Nanobody mutations against a Rhizobiaceae peptidase S24/S26A/S26B/S26C domain-containing protein

Target sequence: MCSIIETIPPENFLSPRFRVHPVMGDAMEPTFRGGRDYALLAPVTSYRGEGIYLVNIGAGVDLFRVCSAFDGKGGLRLSQENPRCETLSVSLEHFDDVVIAIVIADIRPRDERFLRQS

Starting nanobody, numbered sequentially along the chain: EVQLLESGGGLVQPGGSLRLSCAASGFTISSYIMSWVRQAPGKGPEWVSGIGRSRGTTYYADSVKGRFTISRDNSKNTLYLQMNSLRAEDTAVYYCARISPYGSDSDNGIDYRGQGTLVTVSS

The predicted pose of the binder on its target:
């Protein structure tokens, strides 16, 4: 008997709960190529562990890598992938108040012709 | 249907103060992240301030910190922006905006905004 590898049902990727977010600028380089790559978002209203999140903080809505600040208070460190960009520290309570979504997948188009209107 | 109606704009001298209001209908304001965005003549939109959901966590652009205060009155379903120590560079149309709860594919995550209220600071 062969082992069975369970995959995610492909239709789950097309859920209307998700949004495709274009990544602009160089703040998330090299993880996302600015102006070319996209992030698949799932809505959340709380911290769900280390990941990349869409957050309304500072210059509006933007993507941050988020992890524990290890401050004994449950605080979080928000950073961007480009090392030239600044980092932020926020409390867990404040993060939960302004978080919008978590990135669940990267979308790197191969052939943009099929994604553009004719 | 969601509506946002800004008011309180006008002409003011440098150093003066104004309070903008945004009456919201069709949704409960404290269930959403809300913001103020401004657009000066010939410039792109600039985020000014935001307020979080039920806890009301506030954030400000560096250009307005210490001078502007975002607040809301949940019993009146109304968002406010108190603007003090106004400068000529604060001249803009100010928009009240609701941030999409599902993420954004355009325009700083805004799913609804009002028609705006003009603030003019004479130099």
């Amino acid at each position: 008997m062969c082992s069975i590898i369970e995959t995610i049902p492909p239709e789950n990727f097309l859920s209307p709960r998700f949004r495709v977010h274009p990544v602009m600028g160089d703040a998330m380089e090299p993880t996302f190529r600015g102006g070319r790559d996209y992030a698949l978002l799932a809505p959340v209203t709380s911290y769900r562990g280390e990941g990349i999140y869409l957050v309304n903080i500072g210059a509006g809505v933007d993507l941050f890598r988020v992890c524990s600040a290890f401050d004994g208070k449950g605080g979080l460190r928000l950073s961007q992938e480009n090392p030239r960009c600044e980092t932020l520290s926020v409390s867990l309570e404040h993060f939960d108040d302004v978080v919008i979504a978590i990135v669940i997948a990267d979308i790197r188009p191969r052939d943009e012709r099929f994604l553009r209107q004719s | 249907e969601v509506q946002l109606l800004e008011s309180g704009g006008g002409l003011v001298q440098p150093g003066g103060s104004l309070r903008l209001s945004c009456a919201a209908s069709g949704f409960t304001i404290s269930s959403y992240i809300m913001s103020w965005v401004r657009q000066a003549p010939g410039k792109g939109p600039e985020w000014v301030s935001g307020i979080g959901r039920s806890r009301g966590t506030t954030y400000y652009a560096d250009s307005v910190k210490g001078r502007f205060t975002i607040s809301r009155d949940n019993s009146k379903n109304t968002l406010y922006l108190q603007m003090n120590s106004l400068r000529a560079e604060d001249t803009a149309v100010y928009y009240c905006a609701r941030i999409s709860p599902y993420g954004s594919d355009s325009d700083n995550g805004i799913d609804y905004r009002g028609q705006g209220t003009l603030v003019t600071v004479s130099s």

Every outcome here was computed from predicted structures, and nothing was measured.

The mutant I99Q+Y102V+N108I was predicted to destabilize the complex relative to the starting nanobody. In CDR3, Gln99 traded packing against target Val61 and Ile100 for a hydrogen bond to Asn56. Val102 only grazed target Arg19, where tyrosine had rested on Arg19 and Pro43, and nanobody position 108 stayed peripheral. Lost packing may have been the cost, but no single mutation could be blamed.

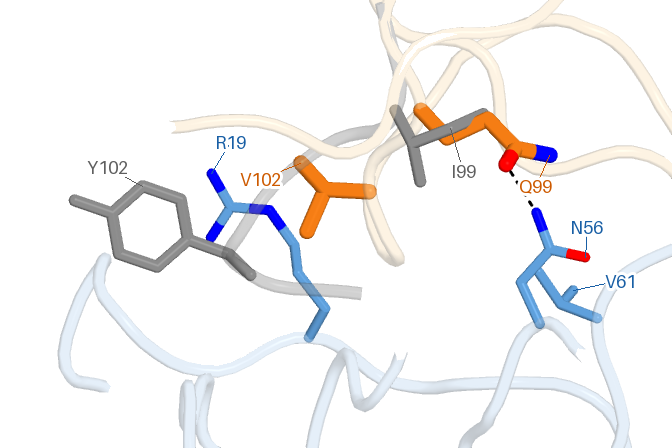
Y102V and I99Q near target Arg19, Asn56 and Val61, with old side chains gray, new ones orange and target residues blue. Here and below, any dashes link polar atoms that lie close in one sampled model; only those that persist from model to model count as bonds in the text.

P101V was predicted to stabilize the complex and became the working design. The CDR3 proline had only brushed target Pro43 and Ile100, whereas valine packed against both, plus Arg19, Leu41 and Ala101. A branched hydrocarbon probably filled this largely nonpolar patch better. Nanobody Tyr59 also gained a hydrogen bond to target His94, and Tyr102 gained one to the target's Arg17 backbone.

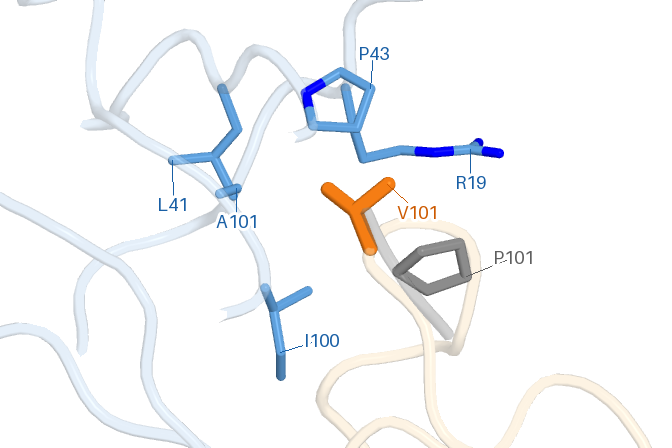
P101V beside target Arg19, Leu41, Pro43, Ile100 and Ala101.

Adding Y102D destabilized the modelled complex. Aspartate formed a salt bridge with target Arg19 but gave up tyrosine's contacts with Arg17, and nanobody Val101 came away from target Leu41 and Pro43. The charge pair apparently did not repay the disturbed packing next door.

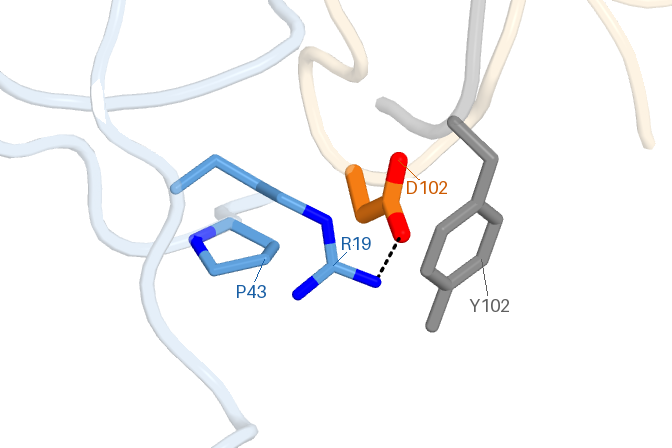
Y102D with target Arg19 and Pro43.

For R53N, in CDR2, the prediction was a less stable complex. Arginine had lain against target Thr45 and hydrogen bonded to the backbone of Asp96 and Val99. Asparagine kept only a backbone bond to target Asp97, presumably being too short to reach the other partners.

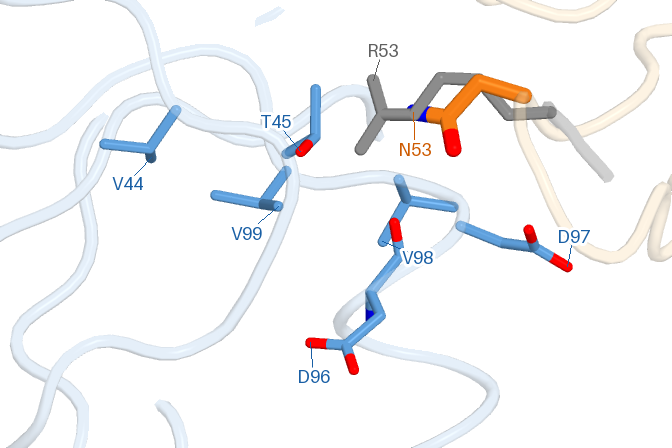
R53N near target Thr45, Asp96, Asp97 and Val99.

N108E left predicted stability about the same and was not kept. The CDR3 asparagine had rested on target Gly60, while glutamate only skimmed that loop and found no charged partner.

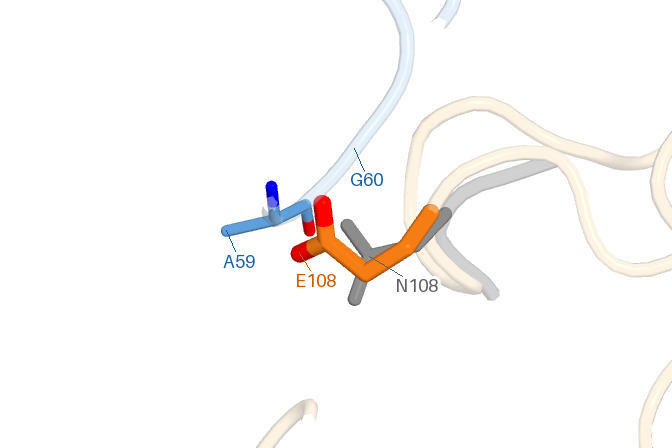
N108E beside target Ala59 and Gly60.

R53M was predicted to destabilize the complex. Methionine preserved the main-chain hydrogen bonds to target Asp97 but lost the contacts with Thr45, Asp96 and Val99. Since a long nonpolar chain and a short polar one both fell short, the position probably needed arginine's combination of reach and hydrogen bond donors.

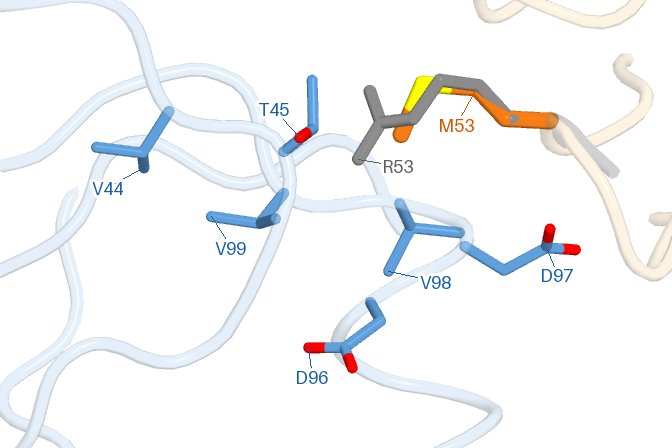
R53M with target Thr45, Asp96, Asp97 and Val99.

With Y102Q, computed stability hardly moved, so tyrosine stayed. The hydrogen bond to the target's Arg17 backbone gave way to one between glutamine's main chain and target Arg19. An aromatic ring therefore seemed dispensable here, and a neutral amide was tolerated better than aspartate.

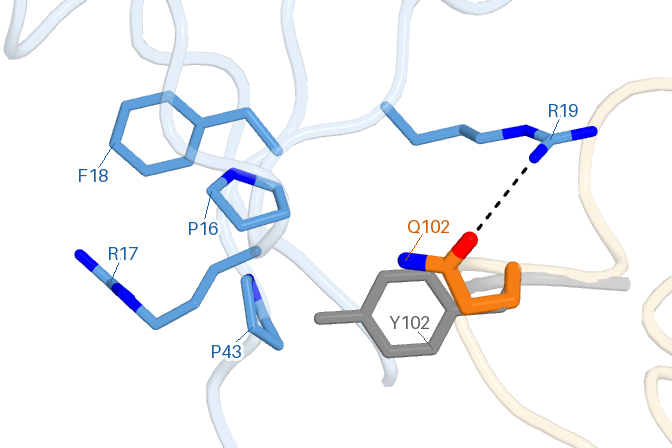
Y102Q near target Arg17, Arg19 and Pro43.

I33N was predicted to destabilize the complex severely. The CDR1 isoleucine had packed against target Asn56, Val98 and Ile100, and asparagine retained only Asn56. The likely problem was that a polar amide now faced two hydrophobic side chains without packing against either.

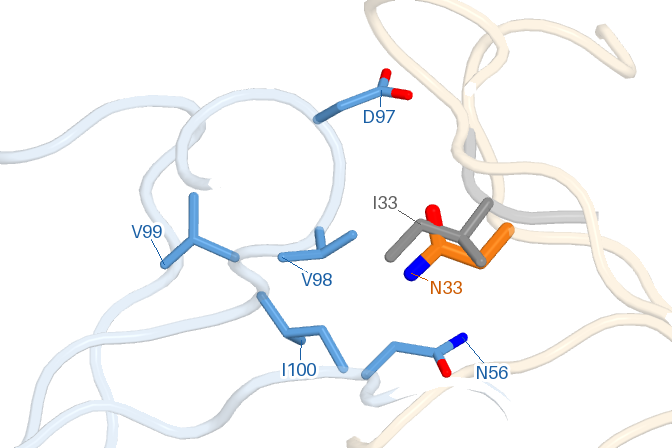
I33N with target Asn56, Val98 and Ile100.

R55T+V101A+D105R made no clear difference to predicted stability and was set aside. Nanobody Thr55 added a hydrogen bond to target Asp97, and Arg105 lay against target His21 and Met24 where aspartate had met Pro22. Nanobody Ala101 kept only target Pro43 from valine's patch. Gains and losses may have cancelled, so this did not show that alanine alone was harmless.

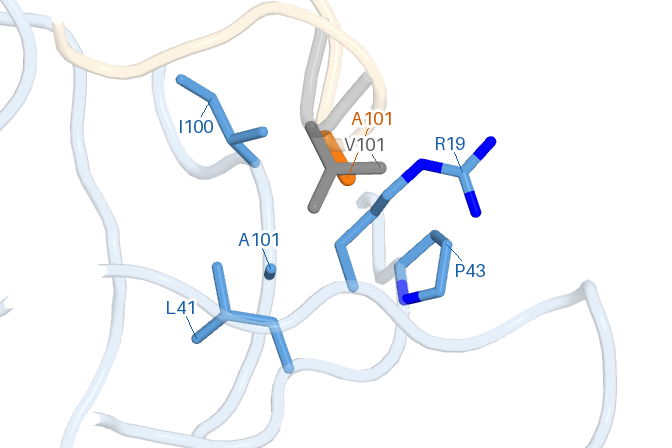
V101A beside target Arg19, Leu41, Pro43, Ile100 and Ala101.

N108M was neutral in the prediction, and the working design stood. Like glutamate, methionine made only glancing contact with target Ala59, Gly60 and Val61. Similar outcomes from such different side chains suggested that this position contributed little.

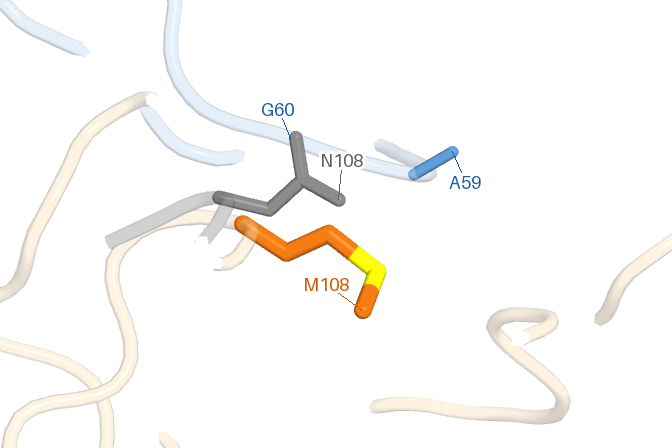
N108M near target Ala59 and Gly60.

R55G stabilized the modelled complex and joined P101V in the working design. Removing this CDR2 side chain sacrificed packing against target Glu93 and Asp97, along with a main-chain bond to Asp97. Its nanobody neighbours gained, however: Ser54 added a hydrogen bond to target Asp97, Thr57 met target Val98, and Tyr59 bonded to the target's Asn56 backbone. Glycine's conformational freedom may have let the loop settle better, outweighing the loss of a positive charge near two acids.

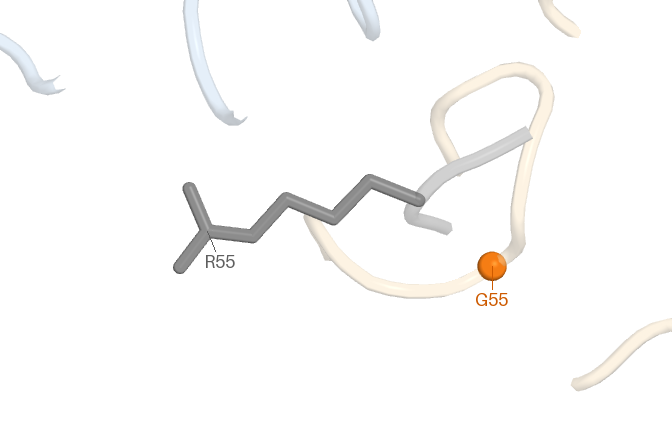
R55G, with no target residue close enough to be drawn.

G52S+V101T+Y102V was predicted to destabilize the complex compared with that new working design. Nanobody Ser52 hydrogen bonded to target Asp97, but nanobody Thr57 lost its hold on the same residue. In CDR3, Thr101, shaped like valine but more polar, barely reached the nonpolar patch, while Val102 took over part of it. Competition for target Asp97 or the added polarity could have been responsible, but they were not tested separately.

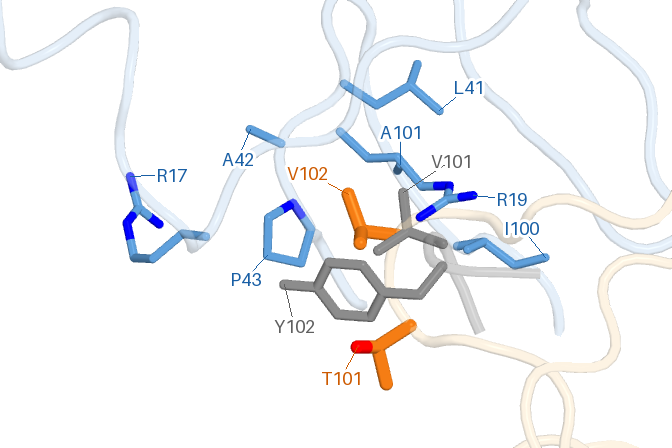
Y102V and V101T near target Arg19, Leu41, Pro43 and Ile100.

G52Y brought a large predicted destabilization. Glycine had sat lightly over target Asp97 and Val98, whereas tyrosine packed against both and hydrogen bonded to Asn56 and Gly58. Meanwhile, nanobody Ile33 left target Ile100, framework Trp47 lost its bond to target Gly58, and nanobody Arg53 changed its bonding to target Asp97. The ring probably acted as a wedge in an already close fit, despite its own new contacts.

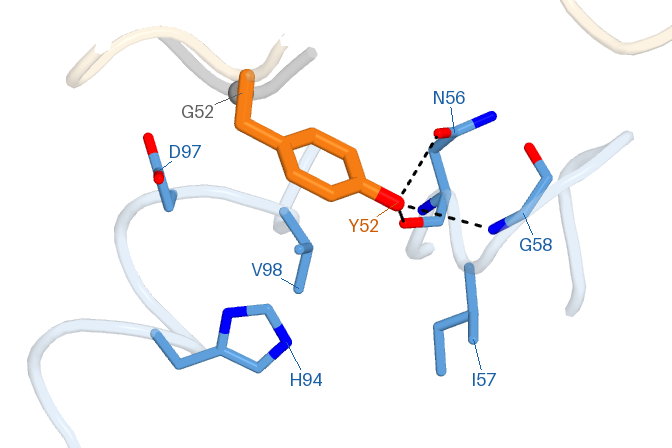
G52Y among target Asn56, Gly58, Asp97 and Val98.

Y102F neither stabilized nor destabilized the modelled complex appreciably, and the working design kept tyrosine. Phenylalanine lost the bond to target Arg17 and spread over Arg19, Leu41, Ala42, Pro43 and Ala101. Nanobody Val101 lost target Arg19 and Pro43 in turn, so the two neighbours seemed mostly to exchange the same surface.

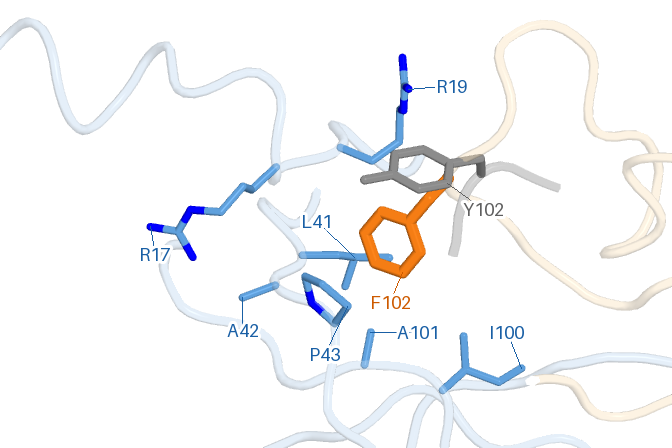
Y102F with target Arg17, Arg19, Leu41, Ala42 and Pro43.

For Y59H+S100F+D105W, the prediction was destabilization. Nanobody His59 still lay against target Ile57 and Gly58 but lacked tyrosine's contact with Val98 and its hydrogen bonds to Asn56 and His94. In CDR3, Phe100 scarcely met the target, and Trp105 lost aspartate's bond to target His21 without finding a steady partner. The whole nanobody also shifted, making the cause harder to assign.

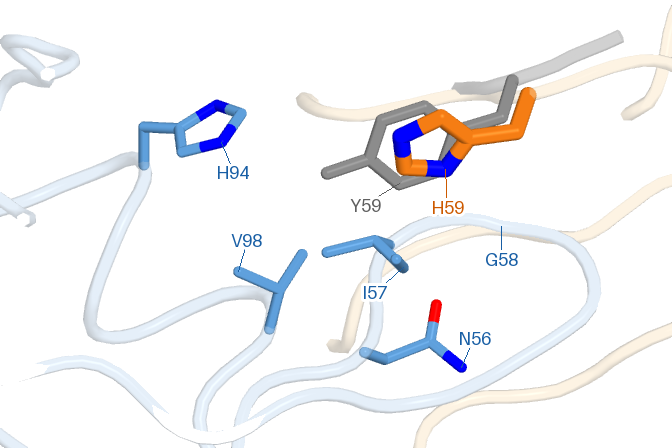
Y59H near target Asn56, Ile57, Gly58, His94 and Val98.

T57I left computed stability essentially unchanged and was not adopted. Isoleucine kept this CDR2 position's packing against target His94, Asp97 and Val98, and its main-chain bond to Asp97. Threonine's hydroxyl bond disappeared, suggesting that shape and backbone placement mattered more.

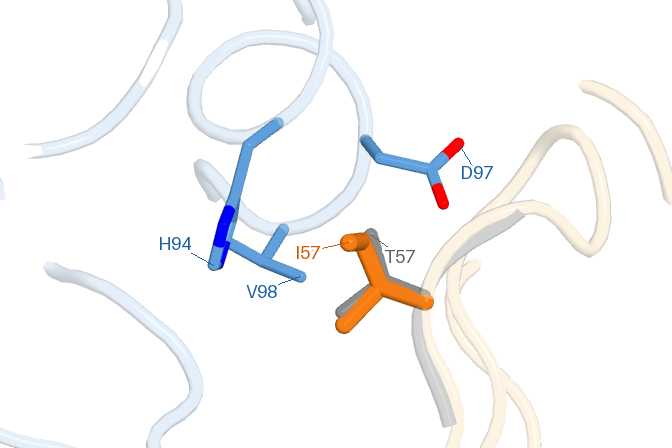
T57I beside target His94, Asp97 and Val98.

Y102F+S104Y+G109Y was predicted to stabilize the complex and was kept. In CDR3, Gly109 had barely reached target Val61, but Tyr109 packed against target Arg19, His21, Leu54 and Val61 and hydrogen bonded to His21. Nanobody Phe102 rested on target Arg17 and Pro43, while Tyr104 only grazed target Arg19. Nearby in the loop, Gly103 gained a backbone bond to target Arg19 and Ser106 met target Pro22. With Y102F neutral alone, Tyr109 was a plausible source of the gain, its ring and hydroxyl suiting a mixed surface, though no mutant isolated it.

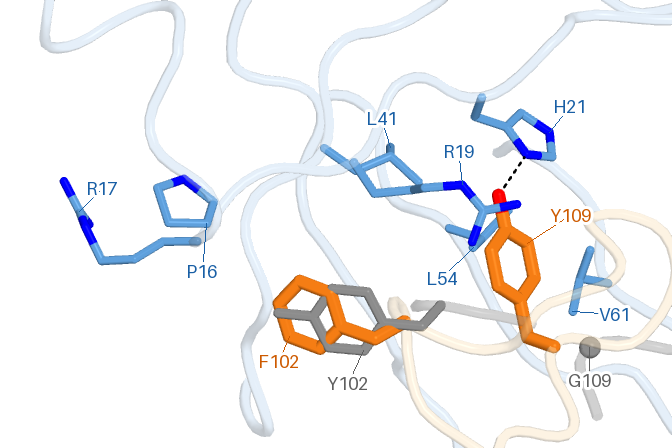
Y102F and G109Y with target Arg17, Arg19, His21, Leu54 and Val61.

The best design carried R55G+P101V+Y102F+S104Y+G109Y and was predicted to form a far more stable complex than the starting nanobody.

Its sequence was: EVQLLESGGGLVQPGGSLRLSCAASGFTISSYIMSWVRQAPGKGPEWVSGIGRSGGTTYYADSVKGRFTISRDNSKNTLYLQMNSLRAEDTAVYYCARISVFGYDSDNYIDYRGQGTLVTVSS

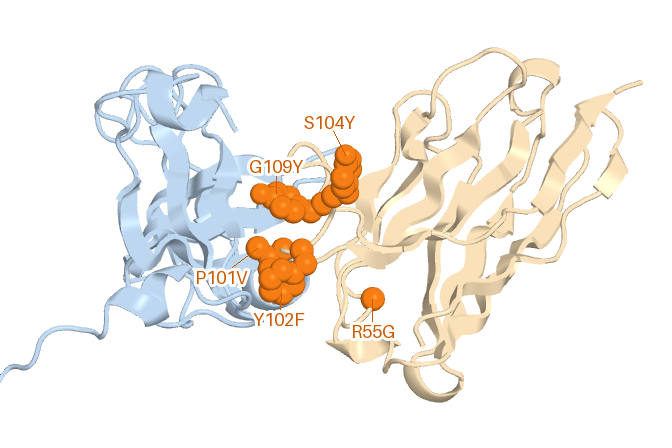
The whole final complex, with the target pale blue, the nanobody pale orange and side chains that differ from the start as orange spheres.

Against this target, the predictions favored a CDR2 that held target Asp97 through backbone hydrogen bonds, with nanobody Arg53 reaching the backbone of target Asp96 and Val99. That loop did best with glycine at 52 and 55 and accepted threonine or isoleucine at 57. Nanobody Trp47 and Tyr59 covered the target stretch from Asn56 to Ala59, though neither was mutated alone. Branched hydrophobic side chains were favored at nanobody position 33, facing target Val98, and at 101, facing target Leu41, Pro43 and Ile100. Tyrosine at nanobody position 109 probably extended the interface usefully toward target His21 and Leu54.

Nanobody position 102 accepted tyrosine, phenylalanine or glutamine, and 108 was similarly tolerant. The predictions argued most strongly against a bulky ring at nanobody position 52 or a polar amide at 33, and also against replacing Arg53 or placing aspartate at 102.